The target, cingulin from Streptococcus (possibly a single domain of it): MEKLDDLQRALRKKQLELEQLEDDYYNHSNSISEQFCELDSRRSELEALLQETYEATNYSLRQDDVINEESFHLMNQIIESFQIELDTEYDNERRNLLDLEEERKQTYVKERYAIEQTLEEIQKEKRQL

The starting design, a 63-residue minibinder: MIEEIAENFAKFFKKLSSDGSVFSNLPKRLEKIIERFKNDPVEPPEALLLLQFLIDLMKEEKK

Predicted structure:
């Protein structure tokens, strides 16, 4: 009948929408995971350079015939301040990624539920034929 | 000696510039830190030279 054909078409359409939603969520989840990895990698690279600078500063100052504790103290303060700001910016960006991940999850759950409700309604109508 | 320290900071700022999209606020925050140290009370003369070098390095790497 024309009505059964319409219901079957609607069912297939919603099943495809669900498949697309799952694919989109999977791809977005992978993208967020890659951003976490990139964030951690970039932090590690900058921390390593700060540590190298700290070690080079200490070595260079000890090679000086005149020991200058004030220059040593100043450079350590600068490196420590840079590390603190790196940590602060890392925490901010990590929090942004966590918020994005939660927002995507909540949107996905809401949209999946709506599609599943529609699929259930279509199945009910088919059974009544 | 000072040359080695300068090279290490240059490496850091070069890496920081390449990371601009990930830590986009970090260059400005570090610049403010350097300016704060320059404006604080009494520093030894050699420390002021190092601070000025870092300021010059930051300005060059922002391009």
């Amino acid at each position: 009948m024309e009505k059964l054909d319409d219901l079957q078409r609607a069912l297939r359409k919603k099943q495809l929408e669900l498949e697309q939603l799952e694919d989109d969520y999977y791809n977005h989840s992978n993208s967020i995971s890659e951003q976490f990895c990139e964030l951690d990698s970039r932090r590690s690279e900058l921390e390593a350079l700060l540590q190298e600078t700290y070690e080079a500063t200490n070595y260079s100052l000890r090679q000086d015939d005149v020991i200058n504790e004030e220059s040593f103290h100043l450079m350590n303060q600068i490196i420590e301040s840079f590390q603190i700001e790196l940590d602060t910016e890392y925490d901010n960006e990590r929090r942004n990624l966590l918020d994005l991940e939660e927002e995507r999850k909540q949107t996905y759950v809401k949209e999946r539920y709506a599609i599943e409700q529609t699929l259930e309604e279509i199945q009910k109508e088919k059974r009544q034929l | 000696m000072i040359e080695e320290i300068a090279e290490n900071f240059a490496k850091f700022f070069k890496k920081l510039s390449s990371d601009g999209s990930v830590f986009s606020n970090l260059p400005k925050r570090l610049e403010k830190i350097i300016e704060r140290f320059k404006n604080d009370p009494v520093e030894p003369p050699e420390a002021l030279l190092l601070l000025q070098f870092l300021i010059d390095l930051m300005k060059e790497e922002k391009k």

The site is a mostly helical surface. One stretch of the target contributes L39, L46, L49, L50 and T53, and another contributes L74, M75, I78, F82 and L86, with charged residues such as R42, E85 and E89 nearby. The binder covers this surface with three helices and their loops. All structures and outcomes here come from computation, and none has been measured in an experiment. Each variant is compared with the baseline, the best design up to that point.

We begin with F12Y, and what happens to predicted binding is that it goes down sharply. The binder's F12, in helix 1, sits among the target's L46, L49, L50 and F82. Tyrosine keeps the ring but adds a hydroxyl, and the model can no longer place the binder reliably. A reasonable inference is that this nonpolar pocket has little room for the hydroxyl, or no partner to replace the water it gives up.

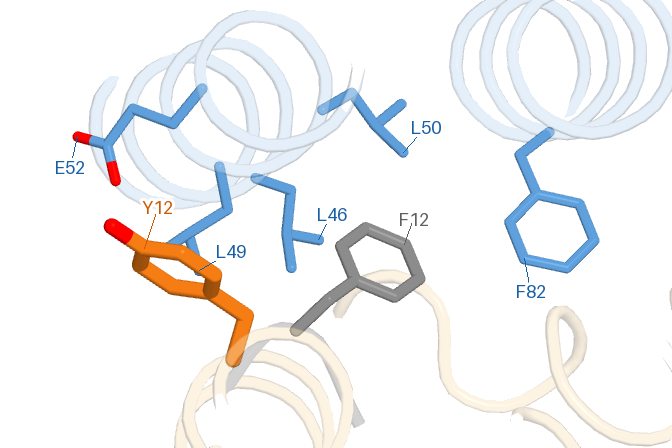
F12Y overlaid on the baseline pose near target L46, L49, L50 and F82, with the old side chain gray, the new one orange and target residues blue. Only one of the repeated predictions is pictured each time, with dashes for its possible hydrogen bonds; the text follows the consensus of the predictions, so the two can differ.

If the binder takes on F12Y+R29K, its engagement with the target will likely be severely impaired. The binder's R29, in helix 2, forms a salt bridge with the target's E85, and lysine retains the positive charge. No dependable pose emerges. Since F12Y alone is enough for a large predicted loss, we learn little about the lysine.

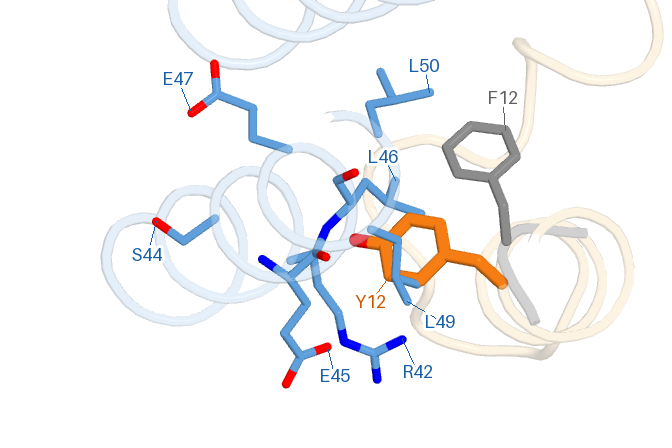
F12Y overlaid on the baseline pose, with target R42, E45, L46, L49 and L50.

What S24D+L26K does, basically, is reduce predicted binding a great deal. The binder's loop residue S24 has no lasting contact, while its L26, in helix 2, lies against target E85, L86 and E89. Lysine might seem suited to two glutamates, but it replaces a branched hydrophobic group beside a target leucine. That may be the cost, though the pose is uncertain and the aspartate could contribute.

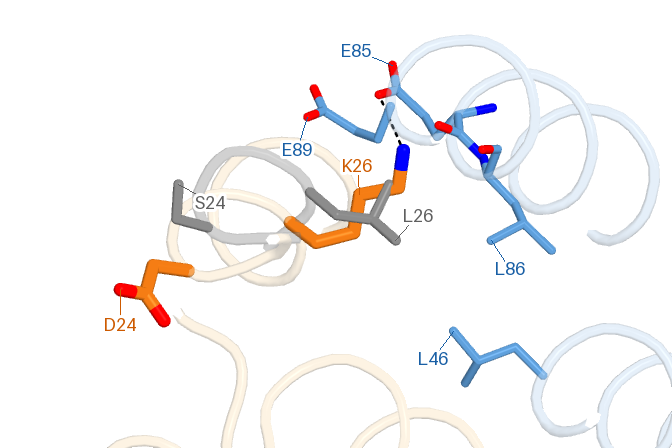
S24D and L26K, with target L46, E85, L86 and E89.

With F37I, predicted binding goes down. The binder's F37, in helix 2, rests on target L74, Q77 and I78. Isoleucine is also hydrophobic, but it is shorter and branches next to the backbone, so it may reach these residues poorly or sit less comfortably in the helix. The model offers no trustworthy pose to settle this.

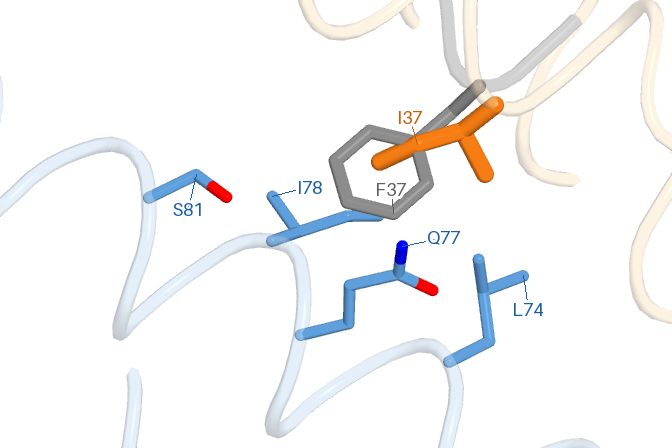
F37I, with target L74, Q77, I78 and S81.

Given E4L+L26V, the binder is expected to engage the target far less well. Its E4, in helix 1, touches target A56, and leucine removes a charge there. Valine at 26 stays nonpolar but has less reach toward target E85, L86 and E89. The binder's placement becomes uncertain, and we cannot divide the effect between the two substitutions.

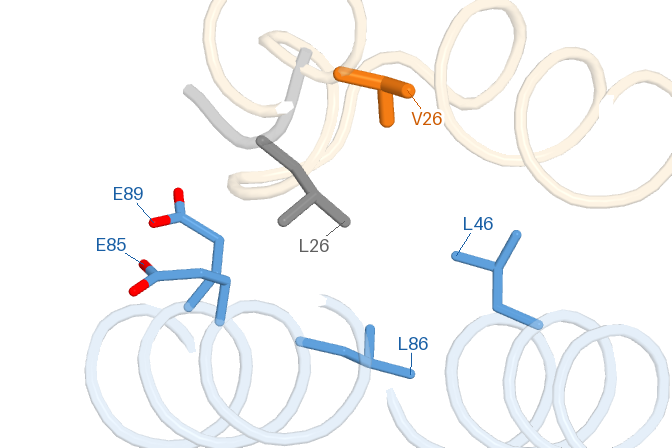
L26V overlaid on the baseline pose, with target L46, E85, L86 and E89.

What R29K does on its own is boost predicted binding. The binder's arginine pairs with target E85, whereas the lysine lies against E89 and forms its salt bridge there. These glutamates are one helical turn apart, so a flexible cation can reach either. The new pairing may have better geometry, although exchanging one salt bridge for another does not by itself explain the gain. R29K enters the baseline.

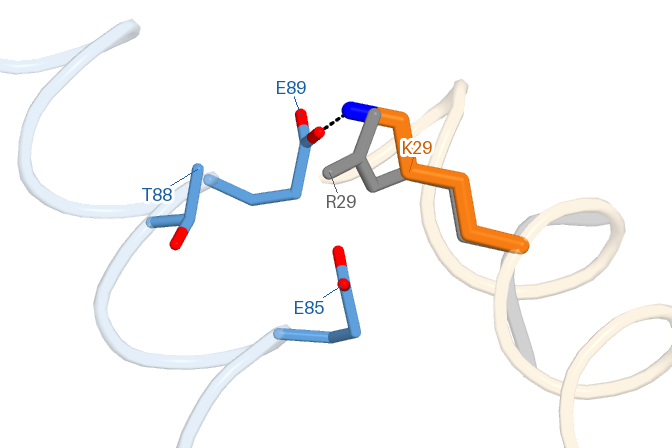
R29K, with target E85, T88 and E89.

Under K15R+L30M+L50N, modelled binding goes down. The binder's K15, in helix 1, lies along target L46 and L49 and pairs with E45, but is also near the positive R42. Its L30, in helix 2, contacts target F82 and E85, while its own L50, in helix 3, has no persistent contact in this baseline. A bulkier cation, a more flexible methionine or a polar asparagine could each disturb the fit, and without a reliable pose we cannot choose among them.

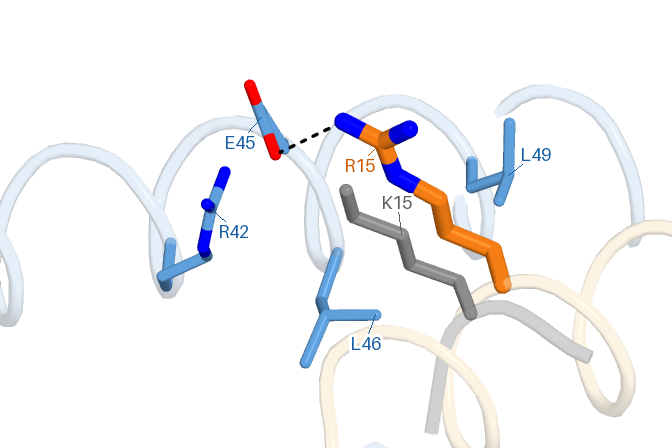
K15R, with target R42, E45, L46 and L49.

If the binder takes on F9D, its engagement will likely be badly impaired. Its F9, in helix 1, nestles among target T53, M75, I79 and F82, touching both stretches of the site. Aspartate removes the ring and brings a charge into largely nonpolar surroundings. Lost packing and the cost of stripping water from a carboxylate probably explain why the model finds no convincing pose.

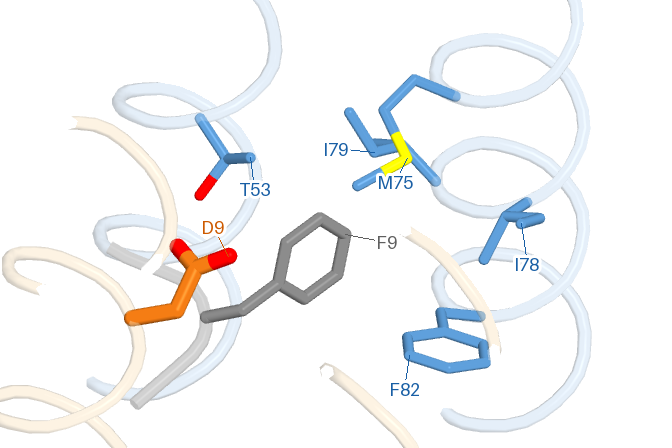
F9D overlaid on the baseline pose, with target T53, M75, I78, I79 and F82.

What F9H+K15R+L30R does is cut predicted binding heavily. Histidine keeps a ring at binder position 9, but a smaller, more polar one. Arginine at 30 replaces a leucine that touches target F82 with a charged group, and position 15 stays positive. The pose is again unresolved. The result fits a preference for nonpolar side chains around target F82, without isolating any one substitution.

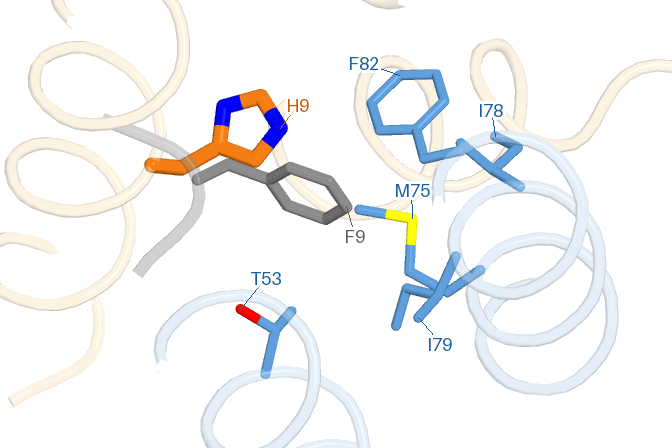
F9H overlaid on the baseline pose, with target T53, M75, I78, I79 and F82.

With F12R+V22I+L26A, predicted binding falls steeply. Arginine brings a charge to the leucine-lined pocket of binder F12, and alanine removes most of the side chain that meets target L86. Isoleucine slightly enlarges the binder's loop residue V22, which touches target E38, L39 and R42. The changes at 12 and 26 look the more disruptive, but that is chemical reasoning, since no firm pose is available.

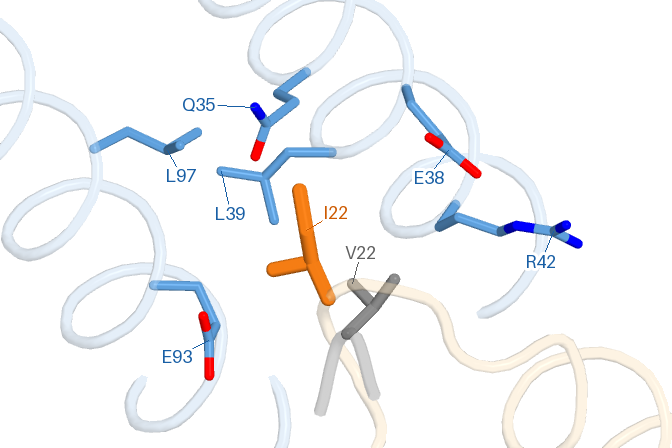
V22I, with target Q35, E38, L39, R42, E93 and L97.

If the binder takes on N8L+S24P+F37K, its engagement will likely be enhanced. In helix 1, L8 keeps the asparagine's contact with target T53 and adds E52. P24 only grazes target E93, though proline may stiffen the loop. K37 gives up the ring's contact with target I78, keeps L74 and hydrogen bonds to Q77. Unlike isoleucine, lysine offers a long chain with a polar tip, which may suit this mixed surface.

Elsewhere, the binder's M1 and K15 gain backbone hydrogen bonds with target S60 and R42, respectively. No single substitution can take the credit, and all three join the baseline.

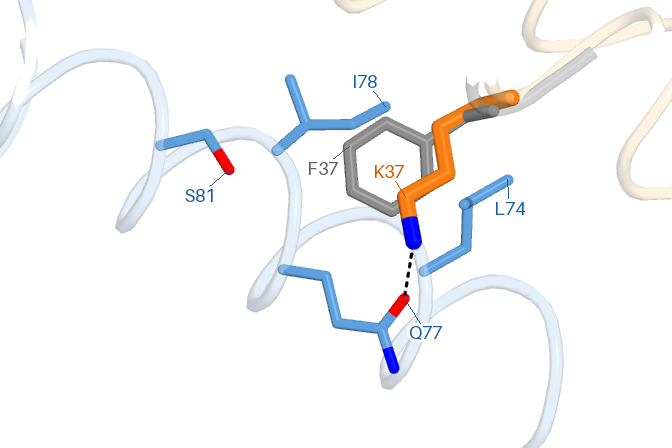
F37K, with target L74, Q77, I78 and S81.

What I33V+A47Q does, basically, is raise predicted binding. In helix 2, the smaller V33 preserves the isoleucine's contacts with target S81 and F82. In helix 3, A47 only brushes target S71 and L74, whereas Q47 reaches both and hydrogen bonds to S71. The binder's L51 also gains target I78, while its P44 loses target E70. Glutamine is the more obvious explanation, but it is not tested alone. Both substitutions are carried forward.

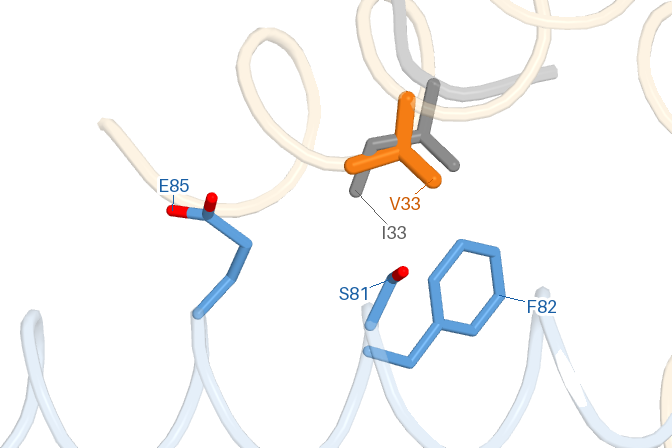
I33V, with target S81, F82 and E85.

What happens to predicted binding with F12Y+P44S is that it goes down. Here the binder's Y12 contacts the same residues as phenylalanine: target L46, L49, L50 and F82. Its loop position 44 makes no stable contact before or after. In helix 3, binder L50 gains target L74 while L51 loses I78. The contacts explain little, and an unchanged set of neighbors can conceal a poorly accommodated hydroxyl.

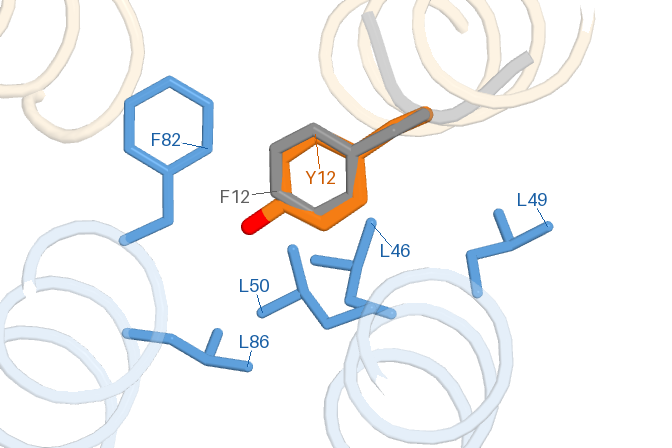
F12Y, with target L46, L49, L50, F82 and L86.

With K11R+F12Y+L30N, engagement is expected to be greatly impaired. The binder's K11, in helix 1, lies on target L49, and arginine conserves its charge. Tyrosine and asparagine both add polar groups beside target F82, where the baseline has hydrophobic side chains. The two penalties may add up, although the model cannot settle on a pose.

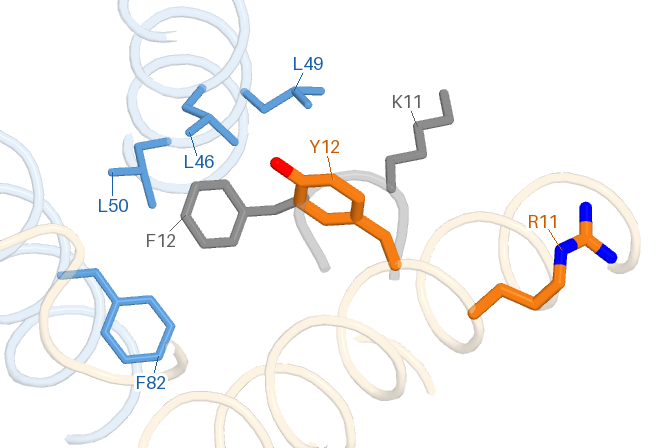
F12Y and K11R overlaid on the baseline pose, with target L46, L49, L50 and F82.

What F12Y+K15G+L30N does is reduce predicted binding drastically. Alongside the same two polar substitutions, glycine removes the binder side chain that spans target R42, E45, L46 and L49, including the salt bridge to E45. Glycine also tends to destabilize helices. With no credible pose, these remain possible contributions to a shared loss.

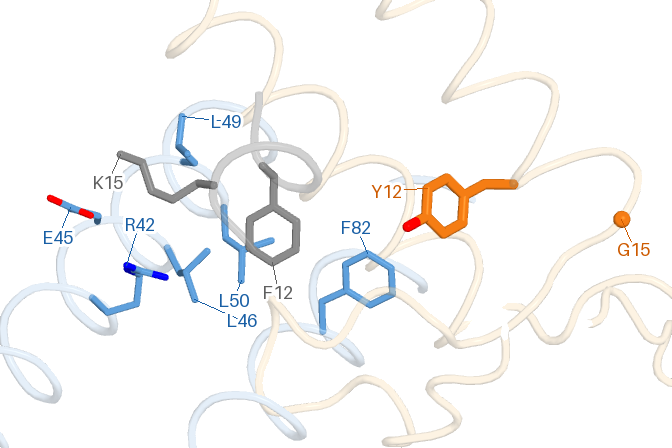
F12Y and K15G overlaid on the baseline pose, with target R42, E45, L46, L49, L50 and F82.

For F12Y+L16V, modelled binding goes down. The binder's Y12 keeps its pocket neighbors, and V16, in helix 1, still touches target L46 as leucine does. Binder K29 and I34 gain contacts with target E85 and I78, while K15 and L51 lose theirs with R42 and I78. This reshuffling gives no clear cause, and the tyrosine could account for the decline without the valine.

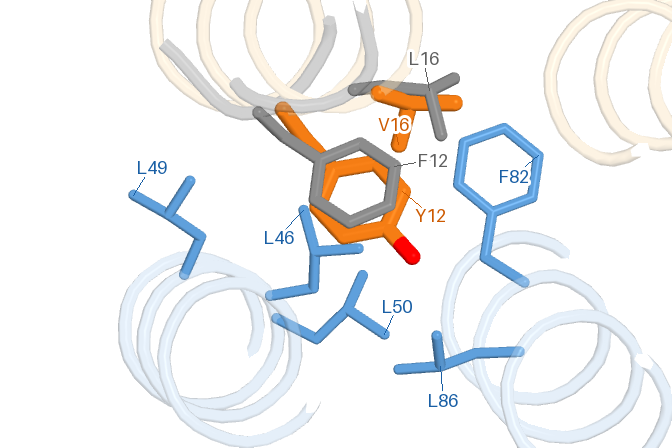
F12Y and L16V, with target L46, L49, L50, F82 and L86.

If the binder takes on K11R+F12Y+K15G, its engagement will likely be strongly impaired. R11 keeps target L49 and adds a salt bridge to E52, and Y12 stays in the pocket. G15, however, only skims target R42, losing the lysine's E45 salt bridge and its contacts with L46 and L49. The new ion pair evidently does not compensate. The predicted drop exceeds those with F12Y+P44S and F12Y+L16V, which suggests that the side chain at 15 matters.

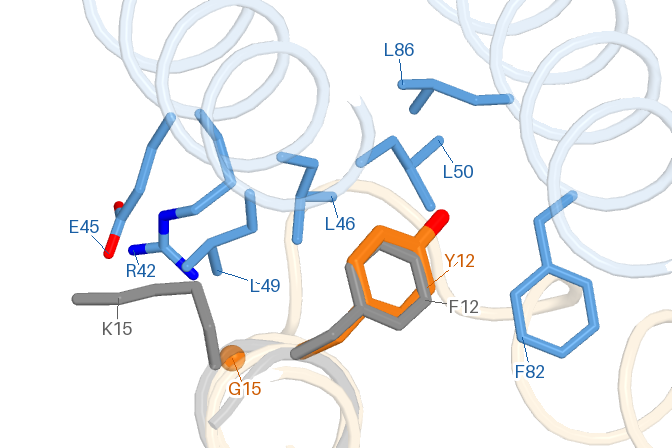
F12Y and K15G, with target R42, E45, L46, L49, L50, F82 and L86.

What I34A does, basically, is reduce predicted binding by a wide margin. The binder's I34, in helix 2, touches only target F82, and alanine no longer holds that contact. Binder K15 also loses target L49. Isoleucine probably helps enclose the target's ring and may support the binder's own packing, so a residue with a single partner can still matter greatly.

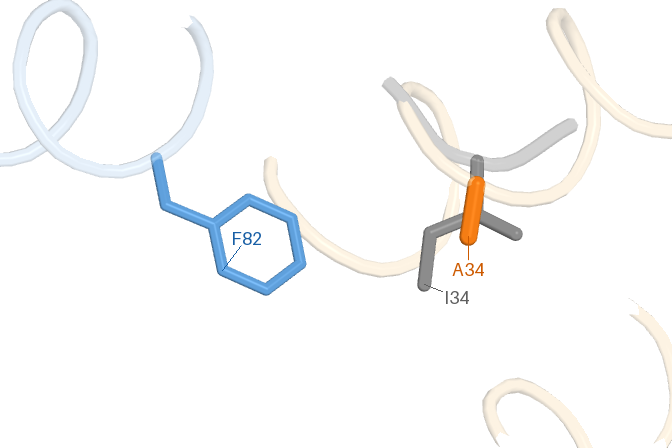
I34A, with target F82.

The best design overall combines N8L+S24P+R29K+I33V+F37K+A47Q. It has a confidently modelled interface and is predicted to bind far better than the starting design.

Its sequence: MIEEIAELFAKFFKKLSSDGSVFPNLPKKLEKVIERKKNDPVEPPEQLLLLQFLIDLMKEEKK

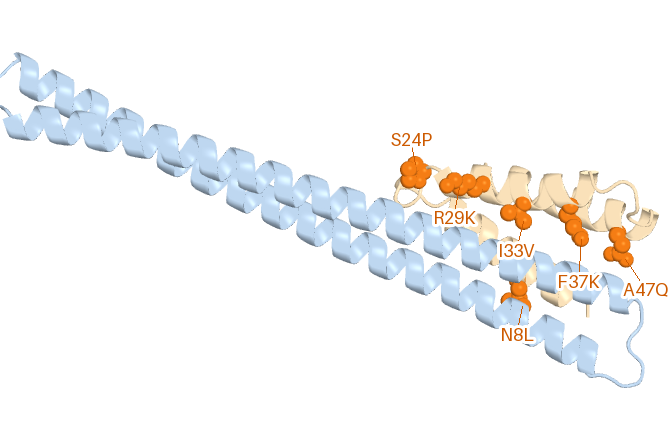
The final complex, with the target pale blue, the binder pale orange and the side chains that differ from the start as orange spheres.

For this target, the predictions favor a hydrophobic center built around its F82 and the neighboring leucines. Binder positions 9 and 12 do best with phenylalanine, and position 34 with isoleucine rather than alanine. Binder F13, L30 and V33 complete the cover over F82. Leucines at 26 and 30 are worth keeping, though they are only ever changed alongside other residues. The binder's F23 reaches broadly from target L39 to Y90, but its importance is untested.

Around that center, the predictions favor long side chains with polar tips: binder K15 toward target E45, K29 toward E89, K37 toward Q77 and Q47 toward S71. Of these, only K29 is supported by a single substitution, and L8 and P24 likewise have support only as part of a group. The predictions argue against charge or even an added hydroxyl in the nonpolar pockets, against shrinking position 34 to alanine, against isoleucine at 37 and, less directly, against glycine at 15.